# Redesigning a minibinder against a bacterial spermidine synthase

The surface this binder covers is a face of β-strands on a bacterial spermidine synthase, together with neighboring loops and the start of the chain. It mixes hydrophobic side chains with histidines, serines and charged groups. The binder, a 76-residue helical protein, lays its second and third helices across it. Every structure and outcome here is a computed prediction, and none comes from an experiment.

Target sequence, possibly one domain of the protein: MKAQIYNWHGWCGETEPDRLRAYYLEALAACGFKVLRIAEHYFTPQGYTALFLLAESHFAIHTFPEHSRTYLELSSCVPLPFARFTADFTADTTPNP

Starting binder: GSHSLSLEEALRIVDEVAEKYGASPEIKRLLRREAERLLHAMEALLAHMSPEEAAEIIREVLERTAEALVEEERAQ

Predicted starting complex, target first:
């Protein structure tokens, strides 16, 4: 089997950092990823970036509240969890209040 | 403040990791691309961490990725 790194990116409408972090901690785990730690920063006056360190790659969150959208990236060398994540992804990661 | 971690510095980490894990030339190429992607993904964070902290993060990701890729290649 040939070694590969799989890459994905997407946009969603949720911009609240705590909701994004909680949702993607659970979503990544449900797909079979192991999140080892998170490096994050809250920007002034707004914006949030997080890097989730995974056992075999990374996931990133970049919020743009001024544009009501969030950019997401996933890089992984494990094909089945990657395929599950991309199949399950939805642009609306949290319910409306 | 201090300089942000450069691509050259990140690629030196790739060289060290590739050697440590016995990465094939193909795997080393994958690791270099991953380092570029990782640096891009953390670009906004780099201004808020020391170059040493950034290097630690990049090295951790690359070592785990290298180990997984080498294991997958040997398991064929």
């Amino acid at each position: 089997m040939k070694a590969q790194i799989y890459n994905w990116h997407g946009w969603c409408g949720e911009t609240e950092p705590d909701r994004l972090r909680a949702y993607y901690l659970e979503a990544l785990a449900a797909c079979g990823f192991k999140v080892l730690r998170i490096a994050e920063h809250y920007f002034t006056p707004q914006g949030y970036t997080a890097l989730f360190l995974l056992a075999e790659s990374h996931f990133a969150i970049h919020t743009f509240p001024e544009h009501s959208r969030t950019y997401l990236e996933l890089s992984s060398c494990v094909p089945l969890p990657f395929a599950r994540f991309t199949a399950d992804f939805t642009a609306d990661t949290t319910p409306n209040p | 403040g201090s300089h942000s971690l450069s691509l050259e510095e990140a690629l030196r980490i790739v060289d060290e990791v590739a050697e440590k894990y016995g990465a094939s030339p193909e795997i080393k190429r994958l690791l270099r691309r991953e380092a570029e992607r990782l640096l891009h993904a953390m670009e906004a964070l780099l201004a808020h961490m020391s170059p040493e902290e950034a290097a630690e993060i990049i090295r951790e990701v690359l070592e785990r990725t290298a180990e997984a890729l080498v294991e997958e290649e040997r398991a064929q």

Each design makes one or more swaps in the parent, meaning the best binder so far, and is compared with it.

## M42K + E56W + E72Q

If M42K + E56W + E72Q were made, would binding suffer? Yes, predicted binding would suffer badly.

Binder Met42, on helix 2, rests against target Leu51. Lysine keeps that contact, reaches target Ala60 and forms a salt bridge with target Glu73. On helix 3, Trp56 meets target Arg37 and Gln72 hydrogen-bonds to the backbone of target Cys77. However, binder Ile57 leaves target Leu53, and binder Glu60 loses its salt bridge to target Arg37. Burying a charge at position 42 may be costly, though no swap is tested alone.

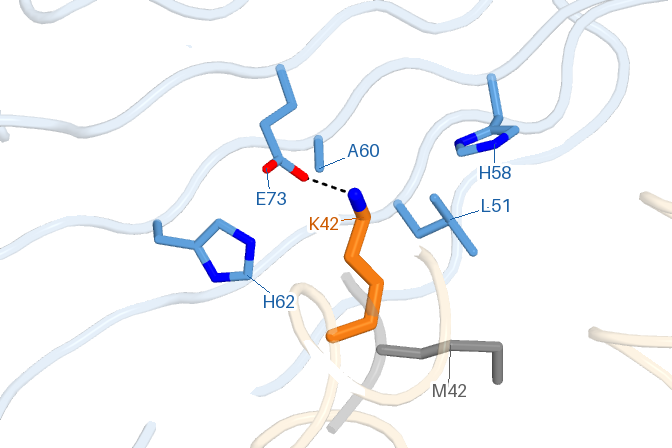
M42K beside target Leu51, Ala60 and Glu73, with the old side chain gray, the new one orange and target residues blue. In every panel, a dashed line is a polar contact in that particular model; the text counts only contacts that most of the models share.

## E26L + E56Y + A68E

Does E26L + E56Y + A68E hurt binding? Yes, it is predicted to hurt.

Binder Leu26 gains contact with target Lys2, and Tyr56 with target Arg37. But replacing the small Ala68 on helix 3 with glutamate puts a negative charge beside target Glu56. Repulsion plausibly outweighs the added packing, including that of Glu68 against target Cys77 and Val78.

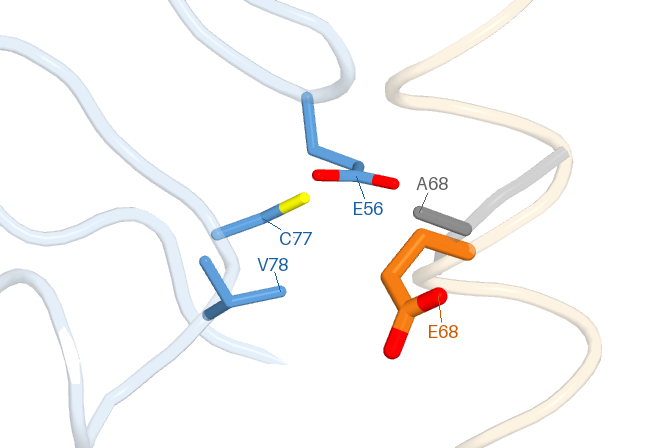
A68E with target Glu56, Cys77 and Val78.

## A44P

Suppose A44P were introduced. What would happen to binding? It would likely improve.

Binder Ala44, late in helix 2, touches target Phe43 and Thr49. Proline keeps both and also reaches target His62. Proline often disrupts helices, but here its compact ring appears to fit well between the aromatic side chains. This design becomes the parent.

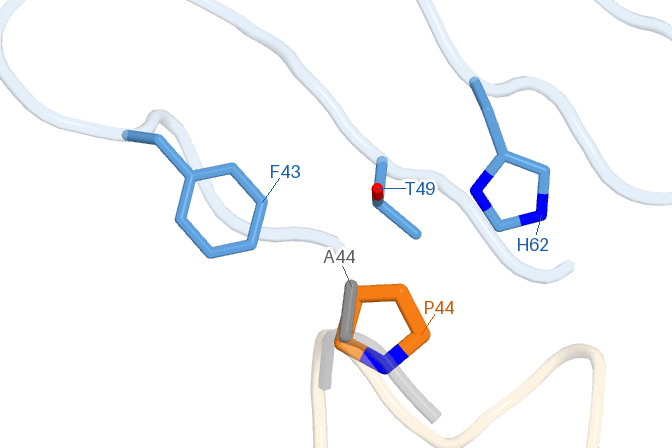
A44P with target Phe43, Thr49 and His62.

## E34Q + I57V + R64K

Does E34Q + I57V + R64K outperform the parent? No, it is predicted to bind far more weakly.

Binder Glu34, on helix 2, hydrogen-bonds to target Ser57, His58 and Ser75. Glutamine loses these bonds and keeps only the packing against target Ile5. On helix 3, Val57 still touches target Leu53, and Lys64 still touches target Leu36 and Ala55. The lost bonds are the visible damage, although the smaller side chains could contribute.

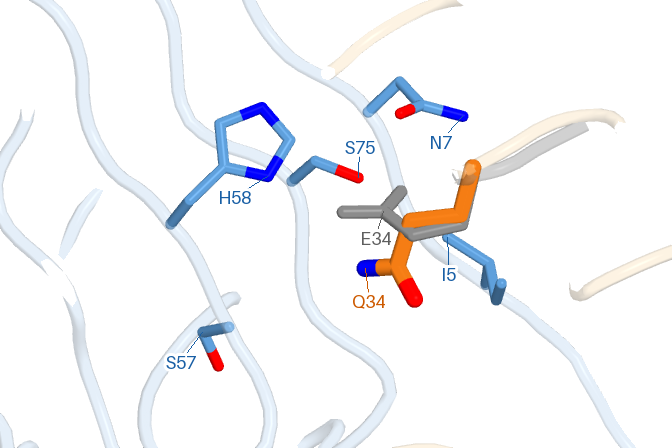
E34Q with target Ile5, Ser57, His58 and Ser75.

## E34Q

If E34Q were made alone, would binding suffer? Yes, modelled binding would weaken.

The same hydrogen bonds disappear, as does a salt bridge from binder Glu26 to target Lys2. In this parent, a charged carboxylate seems to suit the target's serines and histidine better than a neutral amide. The drop is smaller than before, suggesting that I57V, R64K or both added harm.

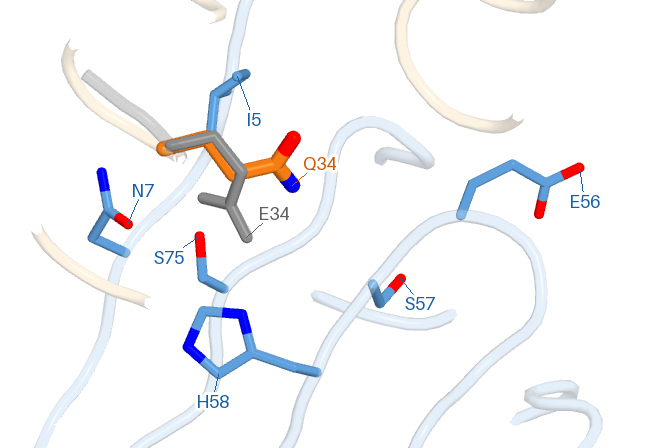
E34Q with target Ile5, Asn7, Ser57, His58 and Ser75.

## T65V

Does T65V hurt binding? No, predicted binding is essentially unchanged.

Binder Thr65, on helix 3, only grazes the target. Valine, similar in shape but with a methyl in place of the hydroxyl, settles against target Ile5 and Ser57. The added contact brings no clear benefit, so the parent keeps threonine.

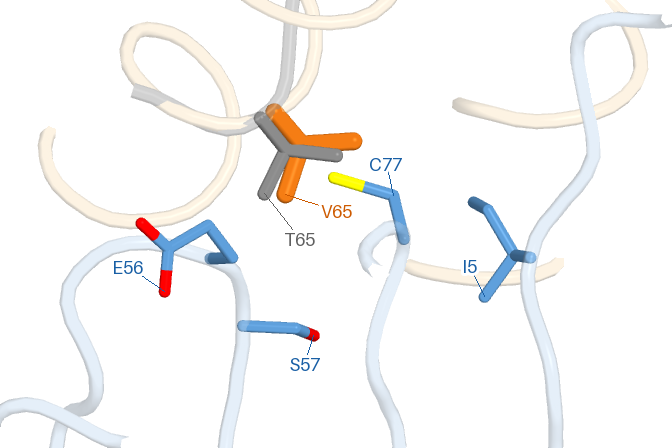
T65V with target Ile5, Glu56, Ser57 and Cys77.

## R37W + V61I + R64V

Suppose R37W + V61I + R64V were introduced. What would happen to binding? It would probably weaken sharply.

Binder Arg37, on helix 2, hydrogen-bonds to target Asn7. Tryptophan trades that bond for one to target Glu73 and adds packing on target His58. Ile61 moves from target Ser57 to Leu51, Leu53 and His58, while the short Val64 loses target Leu36. The new contacts apparently cannot replace what the arginines supply, though the blame cannot be divided.

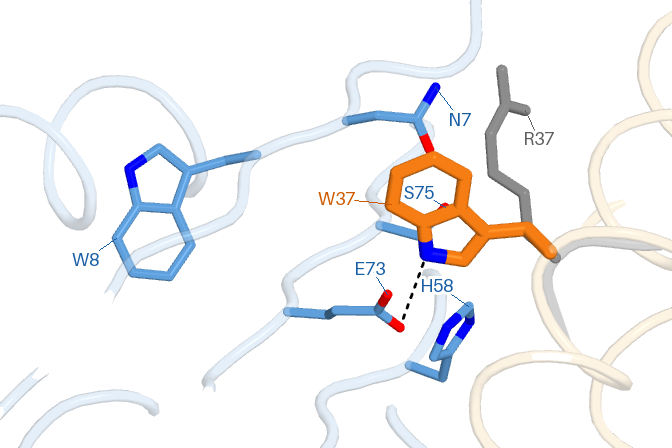
R37W with target Asn7, His58 and Glu73.

## R37Y + Q76R

Does R37Y + Q76R outperform the parent? No, it is expected to underperform.

Binder Tyr37 still touches target Asn7 but makes no hydrogen bond to it. At the binder's tail, Arg76 keeps glutamine's bond to the backbone of target Met1 but loses contact with target Lys2. The salt bridge from binder Glu26 to that lysine also goes. Either swap could be responsible.

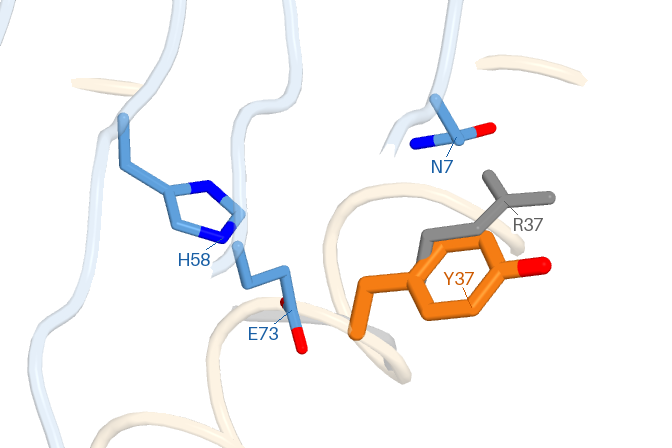
R37Y with target Asn7, His58 and Glu73.

## L45I + Q76N

If L45I + Q76N were made, would binding suffer? Yes, severely in the prediction, which no longer places the binder with confidence.

In the parent, binder Leu45 nestles among target Ala39, Glu40, His41 and Thr49, while Gln76 holds the start of the target chain. Isoleucine branches closer to the backbone than leucine, and asparagine is shorter than glutamine. Either could spoil the fit, but there is no reliable structure to show how.

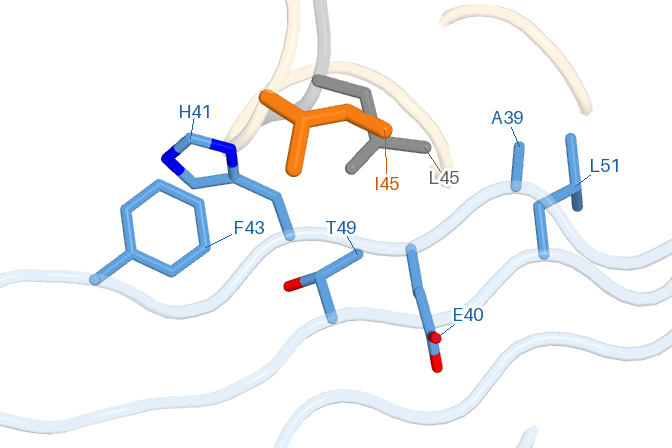
L45I with target Ala39, Glu40, His41 and Thr49.

## P44K

Does P44K hurt binding? Yes, computed binding falls.

Binder Lys44 touches target Phe43 but gives up proline's contacts with target Thr49 and His62. With proline ahead of both alanine and lysine, this spot seems to reward a compact, nonpolar side chain that fills it.

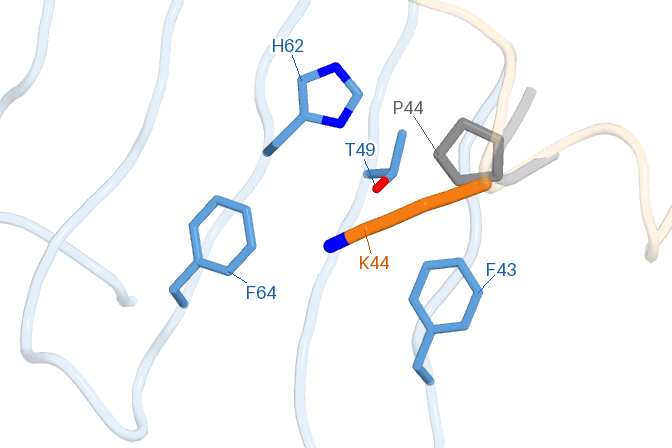
P44K with target Phe43, Thr49 and His62.

## E34K + R37K

Suppose E34K + R37K were introduced. What would happen to binding? It would probably become much weaker.

Binder Lys34 still hydrogen-bonds to target His58 and Ser75, but not to Ser57. Lys37 loses arginine's bond to target Asn7, and binder Leu69 slips off target Ile5. Reversing the charge at position 34 may be unfavorable, and a positive charge alone does not seem to reproduce arginine's bonding at 37.

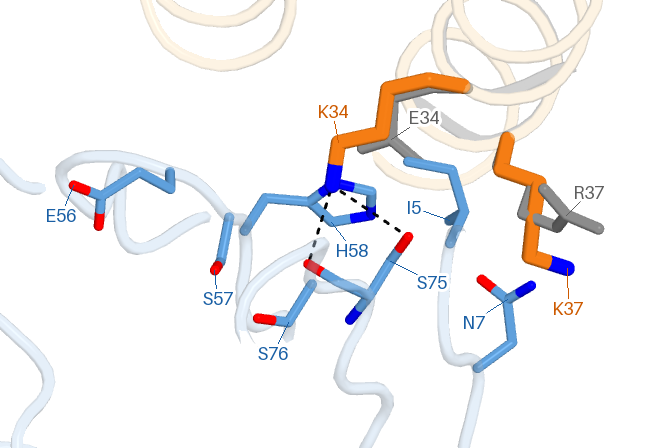
E34K + R37K with target Asn7, Ser57, His58 and Ser75.

## L69W + E72T

Does L69W + E72T outperform the parent? No, it is predicted to do far worse, and its placement on the target becomes uncertain.

Binder Leu69, on helix 3, fits against target Ala3, Gln4, Ile5 and Cys77, whereas Glu72 only brushes the target. Tryptophan being too bulky for the leucine's space is the likelier explanation, but it remains an inference.

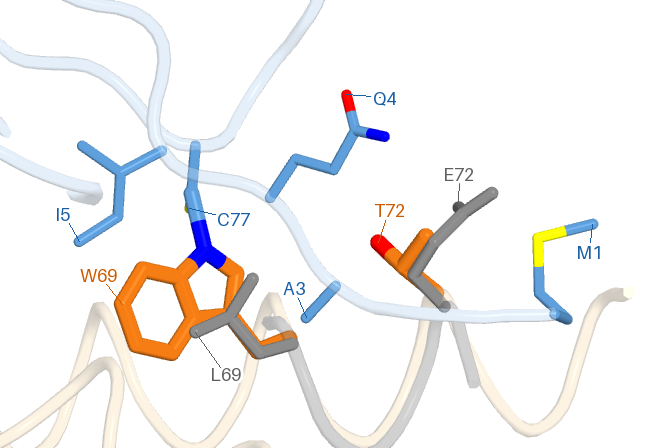
L69W + E72T with target Ala3, Gln4, Ile5 and Cys77.

## E34Q + V61H

If E34Q + V61H were made, would binding suffer? No, predicted binding would actually improve.

Binder Val61 touches only target Ser57. Histidine also reaches target Leu53 and hydrogen-bonds to target His58, while binder Gln34 bonds to target Ser75. Since E34Q alone was a setback, V61H accounts for the recovery in this background, probably by taking over the bond to His58 while filling more space. Both swaps enter the parent.

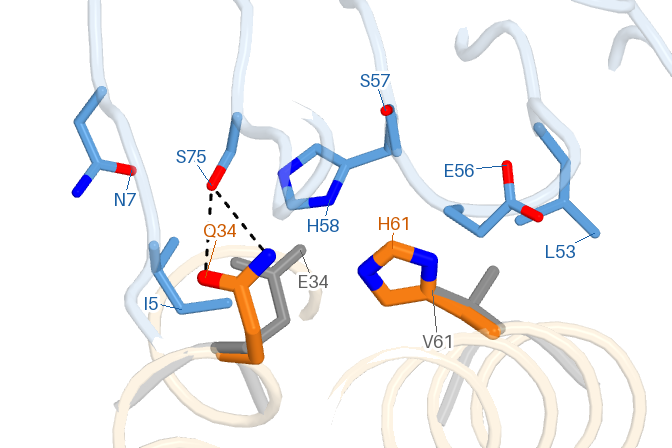
E34Q + V61H with target Leu53, Ser57, His58 and Ser75.

## H3E + L38I + E72Q

Does H3E + L38I + E72Q hurt binding? No, it is predicted to help.

Binder position 3 has no lasting target contact before or after, and Ile38 touches target Leu51 and His58 just as leucine did. Gln72 exchanges packing on target Ala3 for a hydrogen bond to the backbone of target Cys77, something an amide can donate and a carboxylate cannot. That bond may help, but it also appeared in the much poorer M42K + E56W + E72Q design, and no swap is isolated. All three are carried forward.

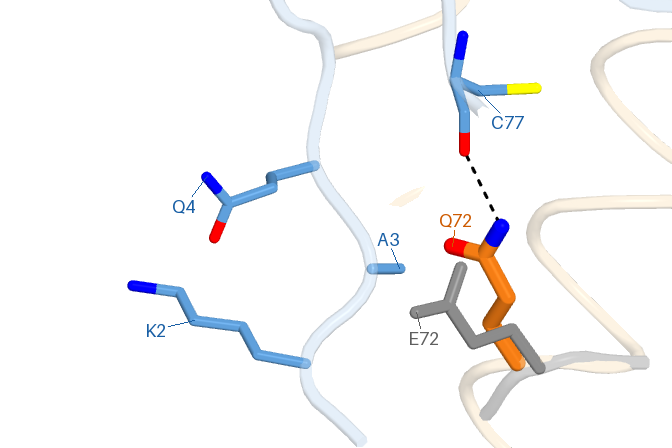
E72Q with target Ala3 and Cys77.

## H48A + E53K + R64I

Suppose H48A + E53K + R64I were introduced. What would happen to binding? It would likely drop steeply.

In the binder's loop after helix 2, Ala48 keeps target His41 but loses histidine's contact with target Phe43. Lys53 breaks glutamate's salt bridge with target Arg37, while Ile64 still touches target Leu36 and Ala55. Helix 2 gains some contacts but loses others with target Ile5, Thr49 and Leu51. The lost charge pairing and aromatic contact are both plausible causes.

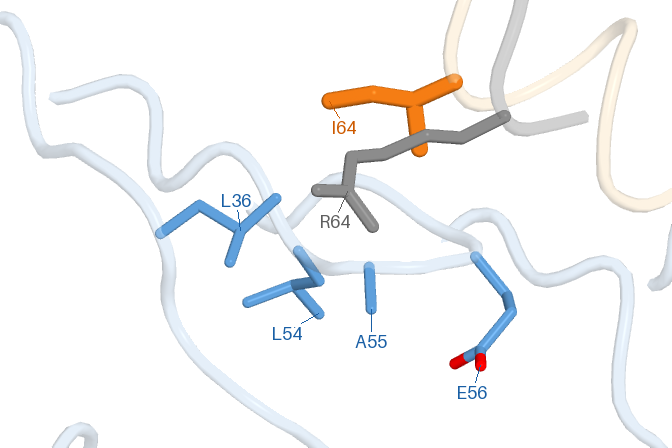
R64I with target Leu36 and Ala55.

## E26I + I38V + A41V

Does E26I + I38V + A41V outperform the parent? No, its modelled binding is weaker.

Binder Ile26 loses glutamate's faint touch on the target, and Val38 retains target Leu51 and His58. Val41 presses on target Leu51 and Ala60, which alanine only skimmed. Crowding is possible, but the contacts do not clearly explain the decline.

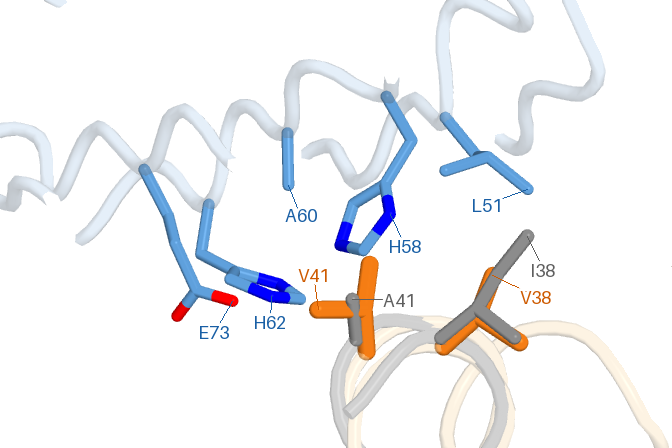
I38V + A41V with target Leu51, His58 and Ala60.

## Q34H + R64A

If Q34H + R64A were made, would binding suffer? Yes, the predicted loss would be large.

Binder His34 touches target Ile5 and Ser75 but lacks glutamine's hydrogen bond to the serine. Ala64 loses target Ala55 and scarcely reaches Leu36. Binder His61 also loses its bond to target His58, so the damage seems to spread beyond the swapped positions.

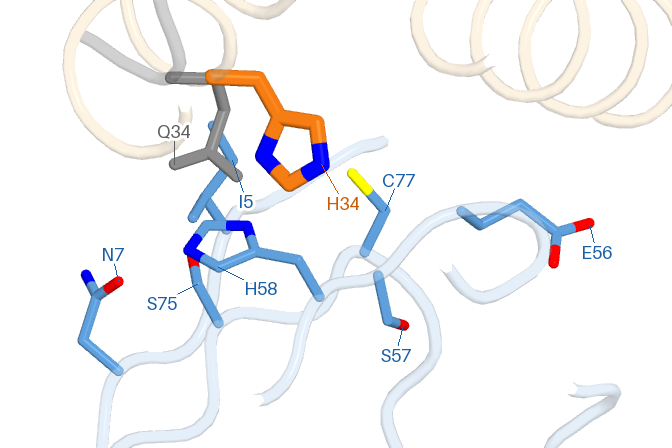
Q34H with target Ile5, His58 and Ser75.

## The best design

The best design carries H3E + E34Q + L38I + A44P + V61H + E72Q. It is predicted to bind far better than the starting binder, with a confidently modelled interface.

Final binder: GSESLSLEEALRIVDEVAEKYGASPEIKRLLRRQAERILHAMEPLLAHMSPEEAAEIIREHLERTAEALVEQERAQ

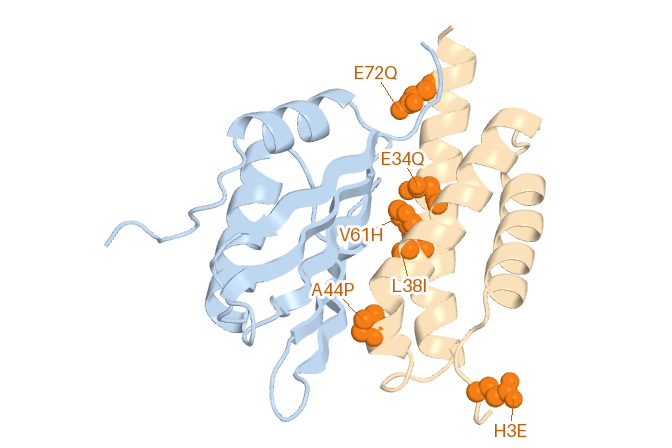
The final complex, with the target pale blue, the binder pale orange and side chains that differ from the start as orange spheres.

## What this target wants from a binder

The predictions favor nonpolar side chains that fit closely: binder Leu30 and Leu69 by target Ala3 and Ile5, Ile38 and Met42 on target Leu51, and Leu45 by target His41 and Thr49. Proline at 44 and histidine at 48 cover target Phe43.

They also favor well-placed polar groups. Target His58 and Ser75 are served best by binder His61 with Gln34, while glutamate does better at 34 when position 61 is valine. The best design pairs binder Arg37 with target Asn7, binder Glu53 with target Arg37, and binder Gln72 and Gln76 with the target's backbone. Binder Arg64 lies along target Leu36 and Ala55. Every design replacing either binder arginine fares worse, though always with other swaps present.

The predictions argue against lysine at binder position 44 and, less directly, against lysine at 34, 42 or 53, an acid at 68, a bulky ring at 69 and isoleucine at 45. Extra contacts alone are a poor guide, especially when they displace an existing hydrogen bond or salt bridge.